# Design review: a minibinder against serine acetyltransferase

Target, serine acetyltransferase from Bacteroidota (possibly one domain of it): MIRNKVDYKYYLAEDLKRYHVRFIDRFIFSENYQTLKYLRVLRRLEYLTNIKKNIFRKIEYYYAFWNYRRLCFRTKMRIGINTCGPGLYIPHIGFLIVVARSRVGKNCIITPGVVIGTKHTFDNVPTIGDNVEIALGAKIIGKVSIGNNVIIAPNSVVVKDIPDNCVVSGIPAKIIKKDGMKVNFN

Starting binder, 63 residues: SNFFRKMSRKNKKIYLIIQMIIHFFLGDLDLFSDYFTVFMDYLTSDPDEDEDADDYFDMLIDN

Predicted complex (target, then binder):
Amino acid sequence: MIRNKVDYKYYLAEDLKRYHVRFIDRFIFSENYQTLKYLRVLRRLEYLTNIKKNIFRKIEYYYAFWNYRRLCFRTKMRIGINTCGPGLYIPHIGFLIVVARSRVGKNCIITPGVVIGTKHTFDNVPTIGDNVEIALGAKIIGKVSIGNNVIIAPNSVVVKDIPDNCVVSGIPAKIIKKDGMKVNFN
Amino acid sequence: SNFFRKMSRKNKKIYLIIQMIIHFFLGDLDLFSDYFTVFMDYLTSDPDEDEDADDYFDMLIDN
């Protein structure tokens, strides 16, 4: 969570490491420029949300919130404030949802069509660890705990807890590798 | 360049306001927002206690 300027600078630096954006990319509408711009606006809004605000910071907060909503509309991406850790990589523009109150660790990858969402009530939200790759179209729904170093295959539907160091696939998602070793299904 | 880095804090604010006005009328809200964010850091920081606004200004000019 970004609580001060030190956190804010750290999150920006870790996020930037995931992207290869050139000056010309802003003129050619590159996807990496667009997703990085979205993420920078999100991080500024997270910072402004979490600090004590004088009148100037309140004015900036209202603008930052409006600009965040503008970019949500433009990109079709809706990532809740204070949900994702530093080093978030979003390689493509496209519909995705990270629901408010969910938690996503550091160095994660979120791709188009992903939904990290509630089940039944707004408190039933996922908690996701570090170094998780969430492939195209995957759904992670409800009060589930996902460990570190997990790969979630395309279009998988995760509705149960997943331990560390797993690859999961399917509807509903099942563990297909654990600790680098293929898992037998019974 | 060094010219922008050596500007007084007052002149940096004026430069940022000019860039905000230009990009607002050009309809470039992405660049407007970048300049606005740095400008707001100057308004909300004490130059003797927090030099992050100067760092952000330098990053903005270099890009």

The site is largely helical and rich in basic and aromatic side chains. The binder's second helix lies against target Phe56, Tyr63 and Trp66, and its aspartates pair with target Lys37, Arg44, Arg57, Arg70 and Arg74. Its third helix meets target Lys5, Tyr8 and Lys9.

All structures and effects described here come from computational assessment of the interface, not from experiment. Each mutant is built on the running best, initially the starting binder, and compared with it.

## p.Met40Glu

Binder Met40, in the second helix, rests against target Phe56 and Glu60. After p.Met40Glu, the binder is predicted to show a loss in affinity relative to the running best.

The mutant cannot be placed on the target with confidence, so its contacts are unknown. A carboxylate is probably a poor fit between an aromatic ring and another carboxylate. Met40 stays.

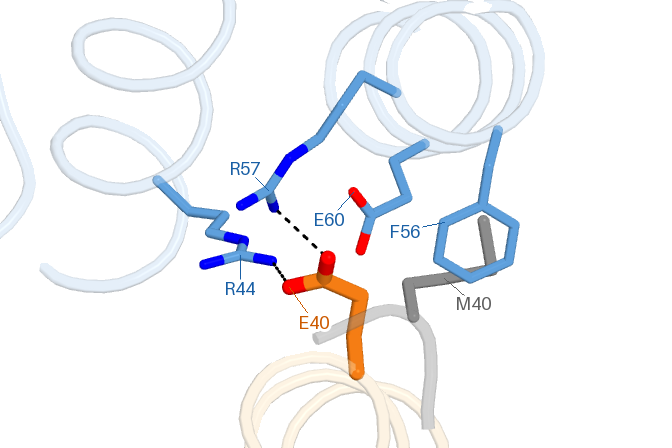
The p.Met40Glu change, with the old side chain in gray, the new one in orange, and target Arg44, Phe56, Arg57 and Glu60 in blue. These views use one predicted model apiece and draw its polar contacts as dashes; the text goes by what most predictions agree on, which may be fewer bonds.

## p.Asp50Gln

In the third helix, binder Asp50 lies against target Lys5 and forms a salt bridge with it. With p.Asp50Gln, the design likely ranks alongside the running best in predicted binding.

Gln50 makes no lasting contact, while binder Ser45 picks up a hydrogen bond to target Lys5, which may offset the lost bridge. The change is not kept.

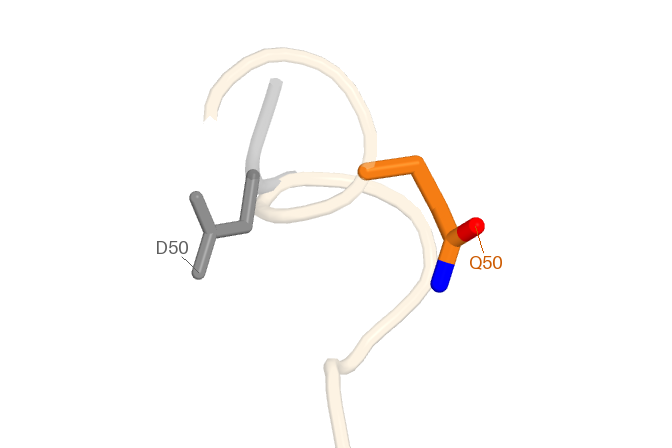
The p.Asp50Gln change, with the old binder laid onto the new pose and no target residue near enough to draw.

## p.Leu29Asp

Binder Leu29, in the second helix, leans on target Trp66 and Arg70. The modelled grip of the p.Leu29Asp variant on the target neither tightens nor loosens.

Asp29 retains contact with Arg70 alone, and binder Ser33 trades its hydrogen bond with target Tyr63 for one with target Lys37. Contact with Trp66 appears dispensable here, but Leu29 stays.

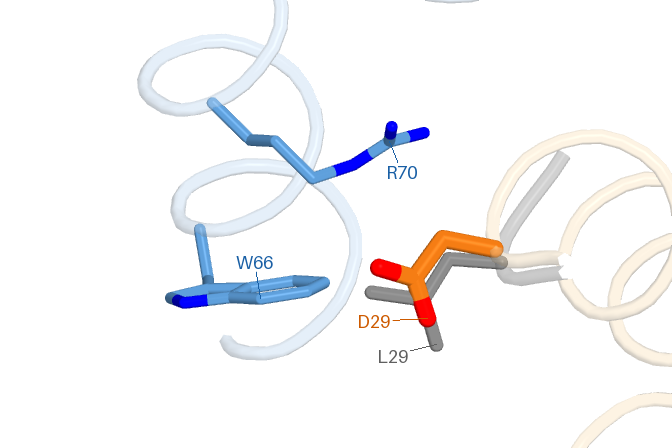
The p.Leu29Asp change beside target Trp66 and Arg70.

## p.Asn63Trp

Asn63, the binder's C-terminal loop residue, only grazes target Phe23. As a result of p.Asn63Trp, predicted affinity holds.

The tryptophan settles against target Val21, Arg26 and Tyr33, with a backbone hydrogen bond to Arg26. The contacts do not explain why this brings no gain, and the change is set aside.

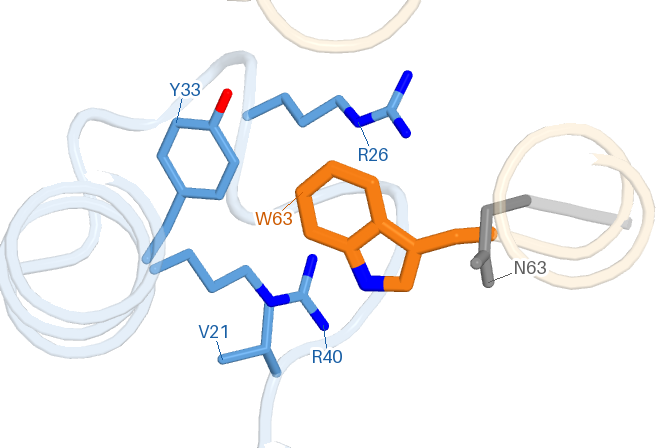
The p.Asn63Trp change with target Val21, Arg26, Tyr33 and Arg40.

## p.Asp52Glu

Binder Asp52, in the third helix, touches target Lys5 and forms a salt bridge with target Lys9. After p.Asp52Glu, the binder is expected to show parity in affinity with the running best.

Glu52 still touches Lys5 but loses the bridge. Binder Asp55 also pairs with target Lys9, which may soften the loss. Asp52 is retained.

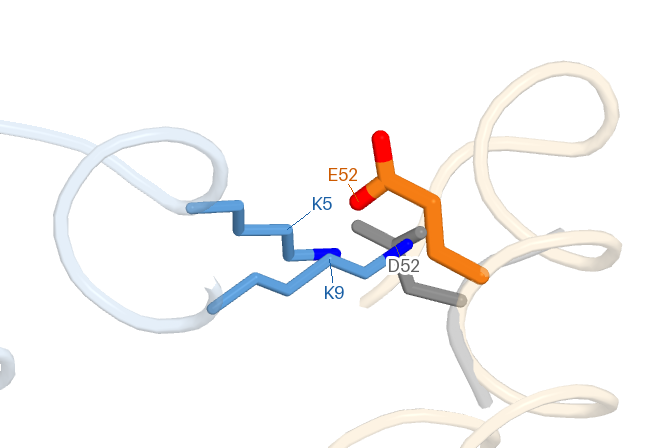
The p.Asp52Glu change near target Lys5 and Lys9.

## p.Phe32Leu

Binder Phe32, in the second helix, sits against target Tyr63. With p.Phe32Leu, the design likely ranks below the running best in predicted binding.

No reliable bound arrangement emerges for this mutant. Leucine remains hydrophobic, so the result suggests that the size or flat face of the ring matters against the target tyrosine. Phe32 stays.

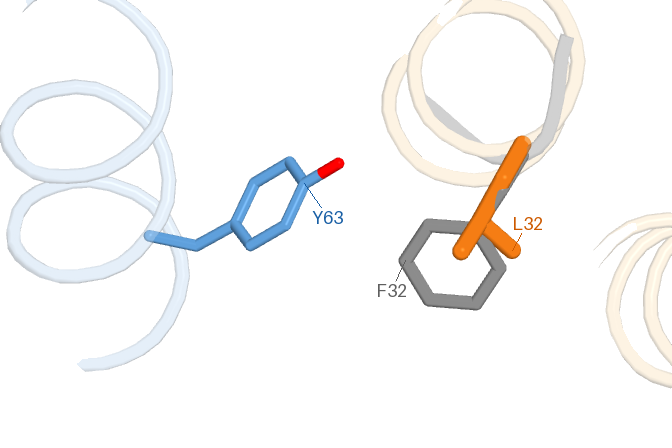
The p.Phe32Leu change next to target Tyr63.

## p.Leu29Phe

This change puts an aromatic ring in place of binder Leu29, which contacts target Trp66 and Arg70. The computed grip of the p.Leu29Phe variant is neither tighter nor looser.

Phe29 keeps Trp66 and gives up Arg70, the reverse of aspartate. Either contact may be enough at this position. The change is not carried forward.

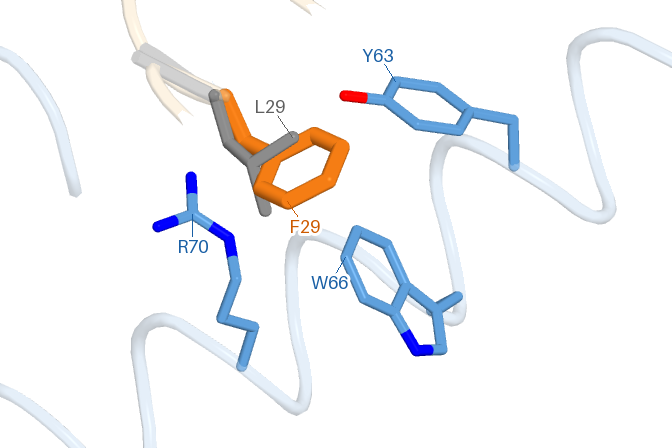
The p.Leu29Phe change with target Tyr63, Trp66 and Arg70.

## p.Tyr56Leu

Binder Tyr56, in the third helix, rests on target Tyr8. As a result of p.Tyr56Leu, predicted affinity increases.

Leu56 contacts both Tyr8 and Lys9 of the target. Elsewhere, binder Ser45 gains a hydrogen bond to target Lys5, and binder Met59 meets target Leu12. The smaller aliphatic side chain plausibly lets the third helix seat more closely. This mutant becomes the running best.

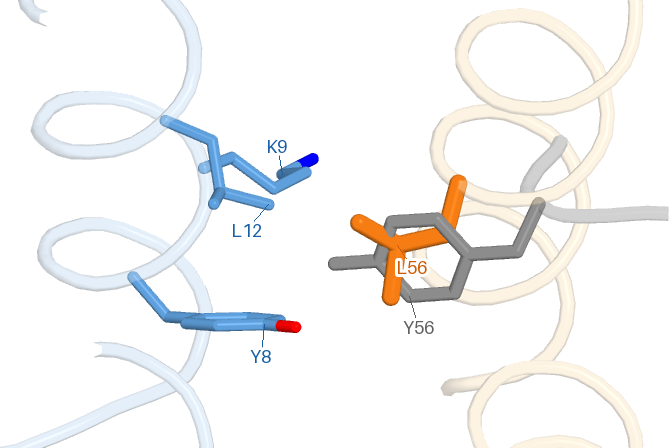
The p.Tyr56Leu change among target Tyr8, Lys9 and Leu12.

## p.Asp52Glu

With Leu56 in place, binder Asp52 still touches target Lys5 and pairs with target Lys9. After p.Asp52Glu, the binder is predicted to match the running best in affinity.

Glu52 lies against both lysines without a salt bridge, and binder Asp55 gains packing against target Lys9. The bridge from position 52 thus seems optional on both backgrounds. Asp52 stays.

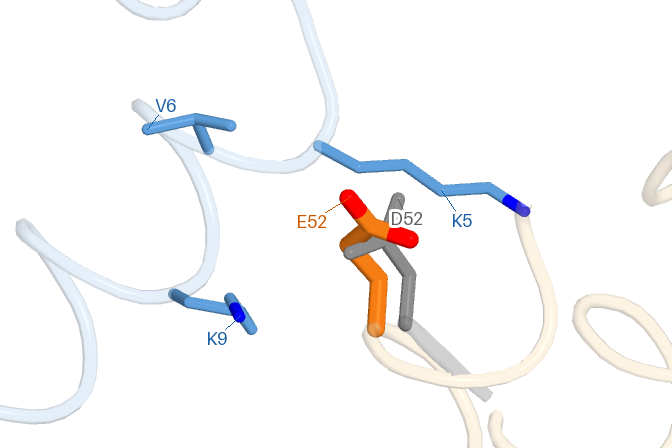
The p.Asp52Glu change with target Lys5, Val6 and Lys9.

## p.Leu29Tyr

Here tyrosine replaces binder Leu29, the neighbour of target Trp66 and Arg70. With p.Leu29Tyr, the design likely falls below the running best in modelled binding.

Tyr29 merely brushes target Tyr63 and Arg70. Binder Ser33 again switches from target Tyr63 to Lys37, but that shift carries no evident cost with aspartate. Since phenylalanine is tolerated, the added hydroxyl may keep the ring from settling on either of leucine's partners. Leu29 remains.

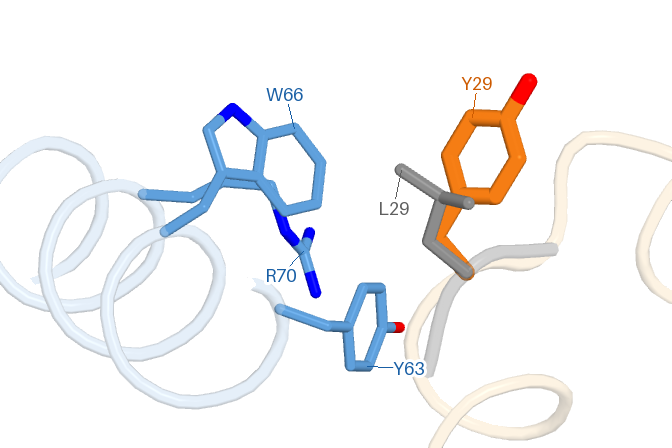
The p.Leu29Tyr change beside target Tyr63, Trp66 and Arg70.

## p.Leu29Lys

This change brings a positive charge to the spot where binder Leu29 meets target Trp66 and Arg70. The predicted grip of the p.Leu29Lys variant neither tightens nor loosens.

Lys29 keeps both contacts, presumably through its long aliphatic stem. Binder Ser33 makes the same switch, binder Asp41 gains a salt bridge to target Lys5, and binder Leu43 leaves target Phe56. Some packing seems to matter more than charge at position 29. The change is not kept.

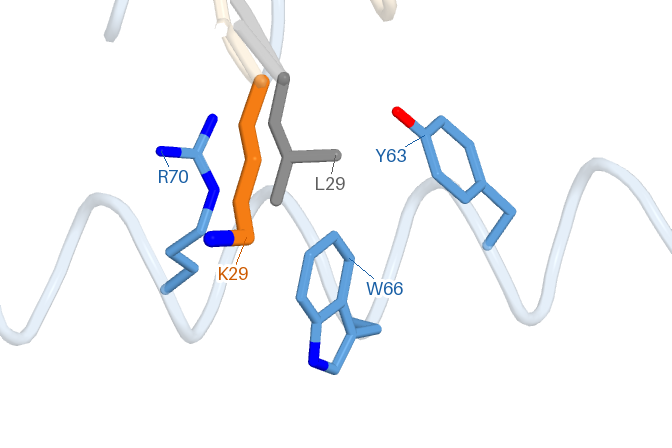
The p.Leu29Lys change near target Tyr63, Trp66 and Arg70.

## p.Lys10Glu

Binder Lys10, in the first helix, has no persistent contact with the target. As a result of p.Lys10Glu, computed affinity holds.

Glu10 is equally unengaged, so the charge reversal is probably too far from the interface to matter. Lys10 stays.

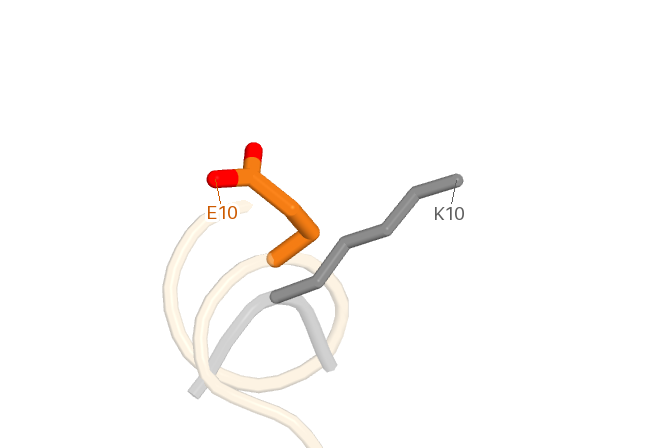
The p.Lys10Glu change, with no target residue close enough to draw.

## p.Thr44Gln

Binder Thr44, in the second helix, contacts target Phe56 and Arg57 and hydrogen-bonds to the latter. After p.Thr44Gln, the binder is predicted to show a large gain in affinity over the running best.

Gln44 keeps both packing partners and hydrogen-bonds instead to Asn54, in a target loop. Binder Glu49 gains a salt bridge to target Lys5, binder Asp55 presses against target Lys9, and binder Met59 forms a backbone hydrogen bond with target Arg40. The amide likely reaches a partner that threonine cannot, and the more distant contacts may contribute. This mutant becomes the running best.

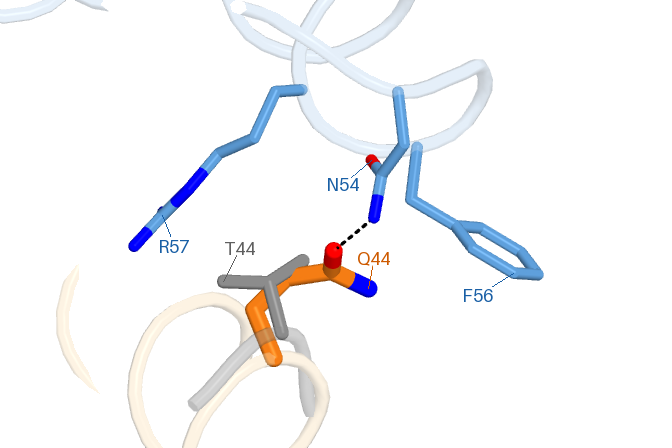
The p.Thr44Gln change with target Asn54, Phe56 and Arg57.

## p.Gln44Asn

This change shortens binder Gln44, which bonds to target Asn54 and lies against target Phe56 and Arg57. With p.Gln44Asn, the design likely ranks alongside the running best in predicted binding.

Asn44 loses Phe56 but preserves the other interactions, supporting the inference that the hydrogen bond to Asn54 matters more than the extra packing. Gln44 is retained.

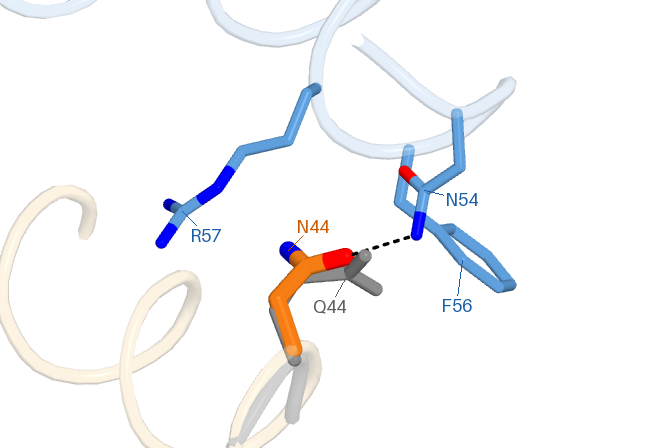
The p.Gln44Asn change beside target Asn54, Phe56 and Arg57.

## p.Ala53Asn

Binder Ala53, in the third helix, makes no consistent contact with the target. The modelled grip of the p.Ala53Asn variant tightens.

Asn53 hydrogen-bonds to target Lys5, which now forms a salt bridge with binder Asp41 in place of binder Glu49. Binder Thr37 adds a backbone hydrogen bond with target Arg44. The amide probably helps by offering the lysine an acceptor that a methyl group lacks. The change is carried forward.

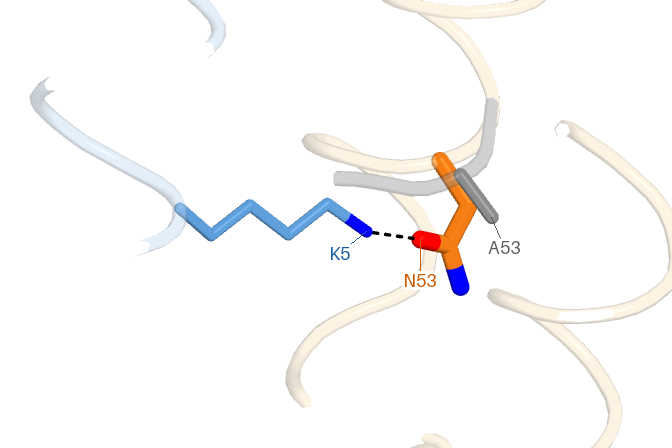
The p.Ala53Asn change next to target Lys5.

## The resulting design

The best design overall is p.Thr44Gln + p.Ala53Asn + p.Tyr56Leu. It ranks far above the starting binder in predicted binding, and its interface is modelled with confidence.

Final sequence: SNFFRKMSRKNKKIYLIIQMIIHFFLGDLDLFSDYFTVFMDYLQSDPDEDEDNDDLFDMLIDN

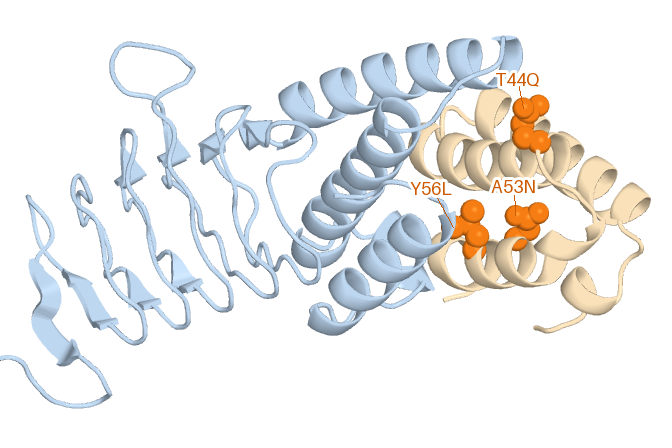
The whole final complex, with the target in pale blue, the binder in pale orange, and side chains that differ from the start as orange spheres.

## What this target wants

The predictions favor a second helix with aromatic Phe32 against target Tyr63 and hydrophobic Met40 against target Phe56. Binder Asp30, Asp34 and Asp41 complement the surrounding basic residues, and binder Ser33 bonds to target Tyr63 and Asn67, although no mutant tests these positions. Binder position 44 is best served by an amide, glutamine or asparagine, that reaches target Asn54.

On the third helix, the predictions favor leucine over tyrosine at position 56, against target Tyr8, and a hydrogen-bonding asparagine at position 53, facing target Lys5. Binder positions 10, 50, 52 and 63 accept the changes tried without benefit, and position 29 accepts leucine, phenylalanine, aspartate or lysine. The binder substitutions to avoid, each predicted to weaken binding, are glutamate at 40, leucine at 32 and tyrosine at 29.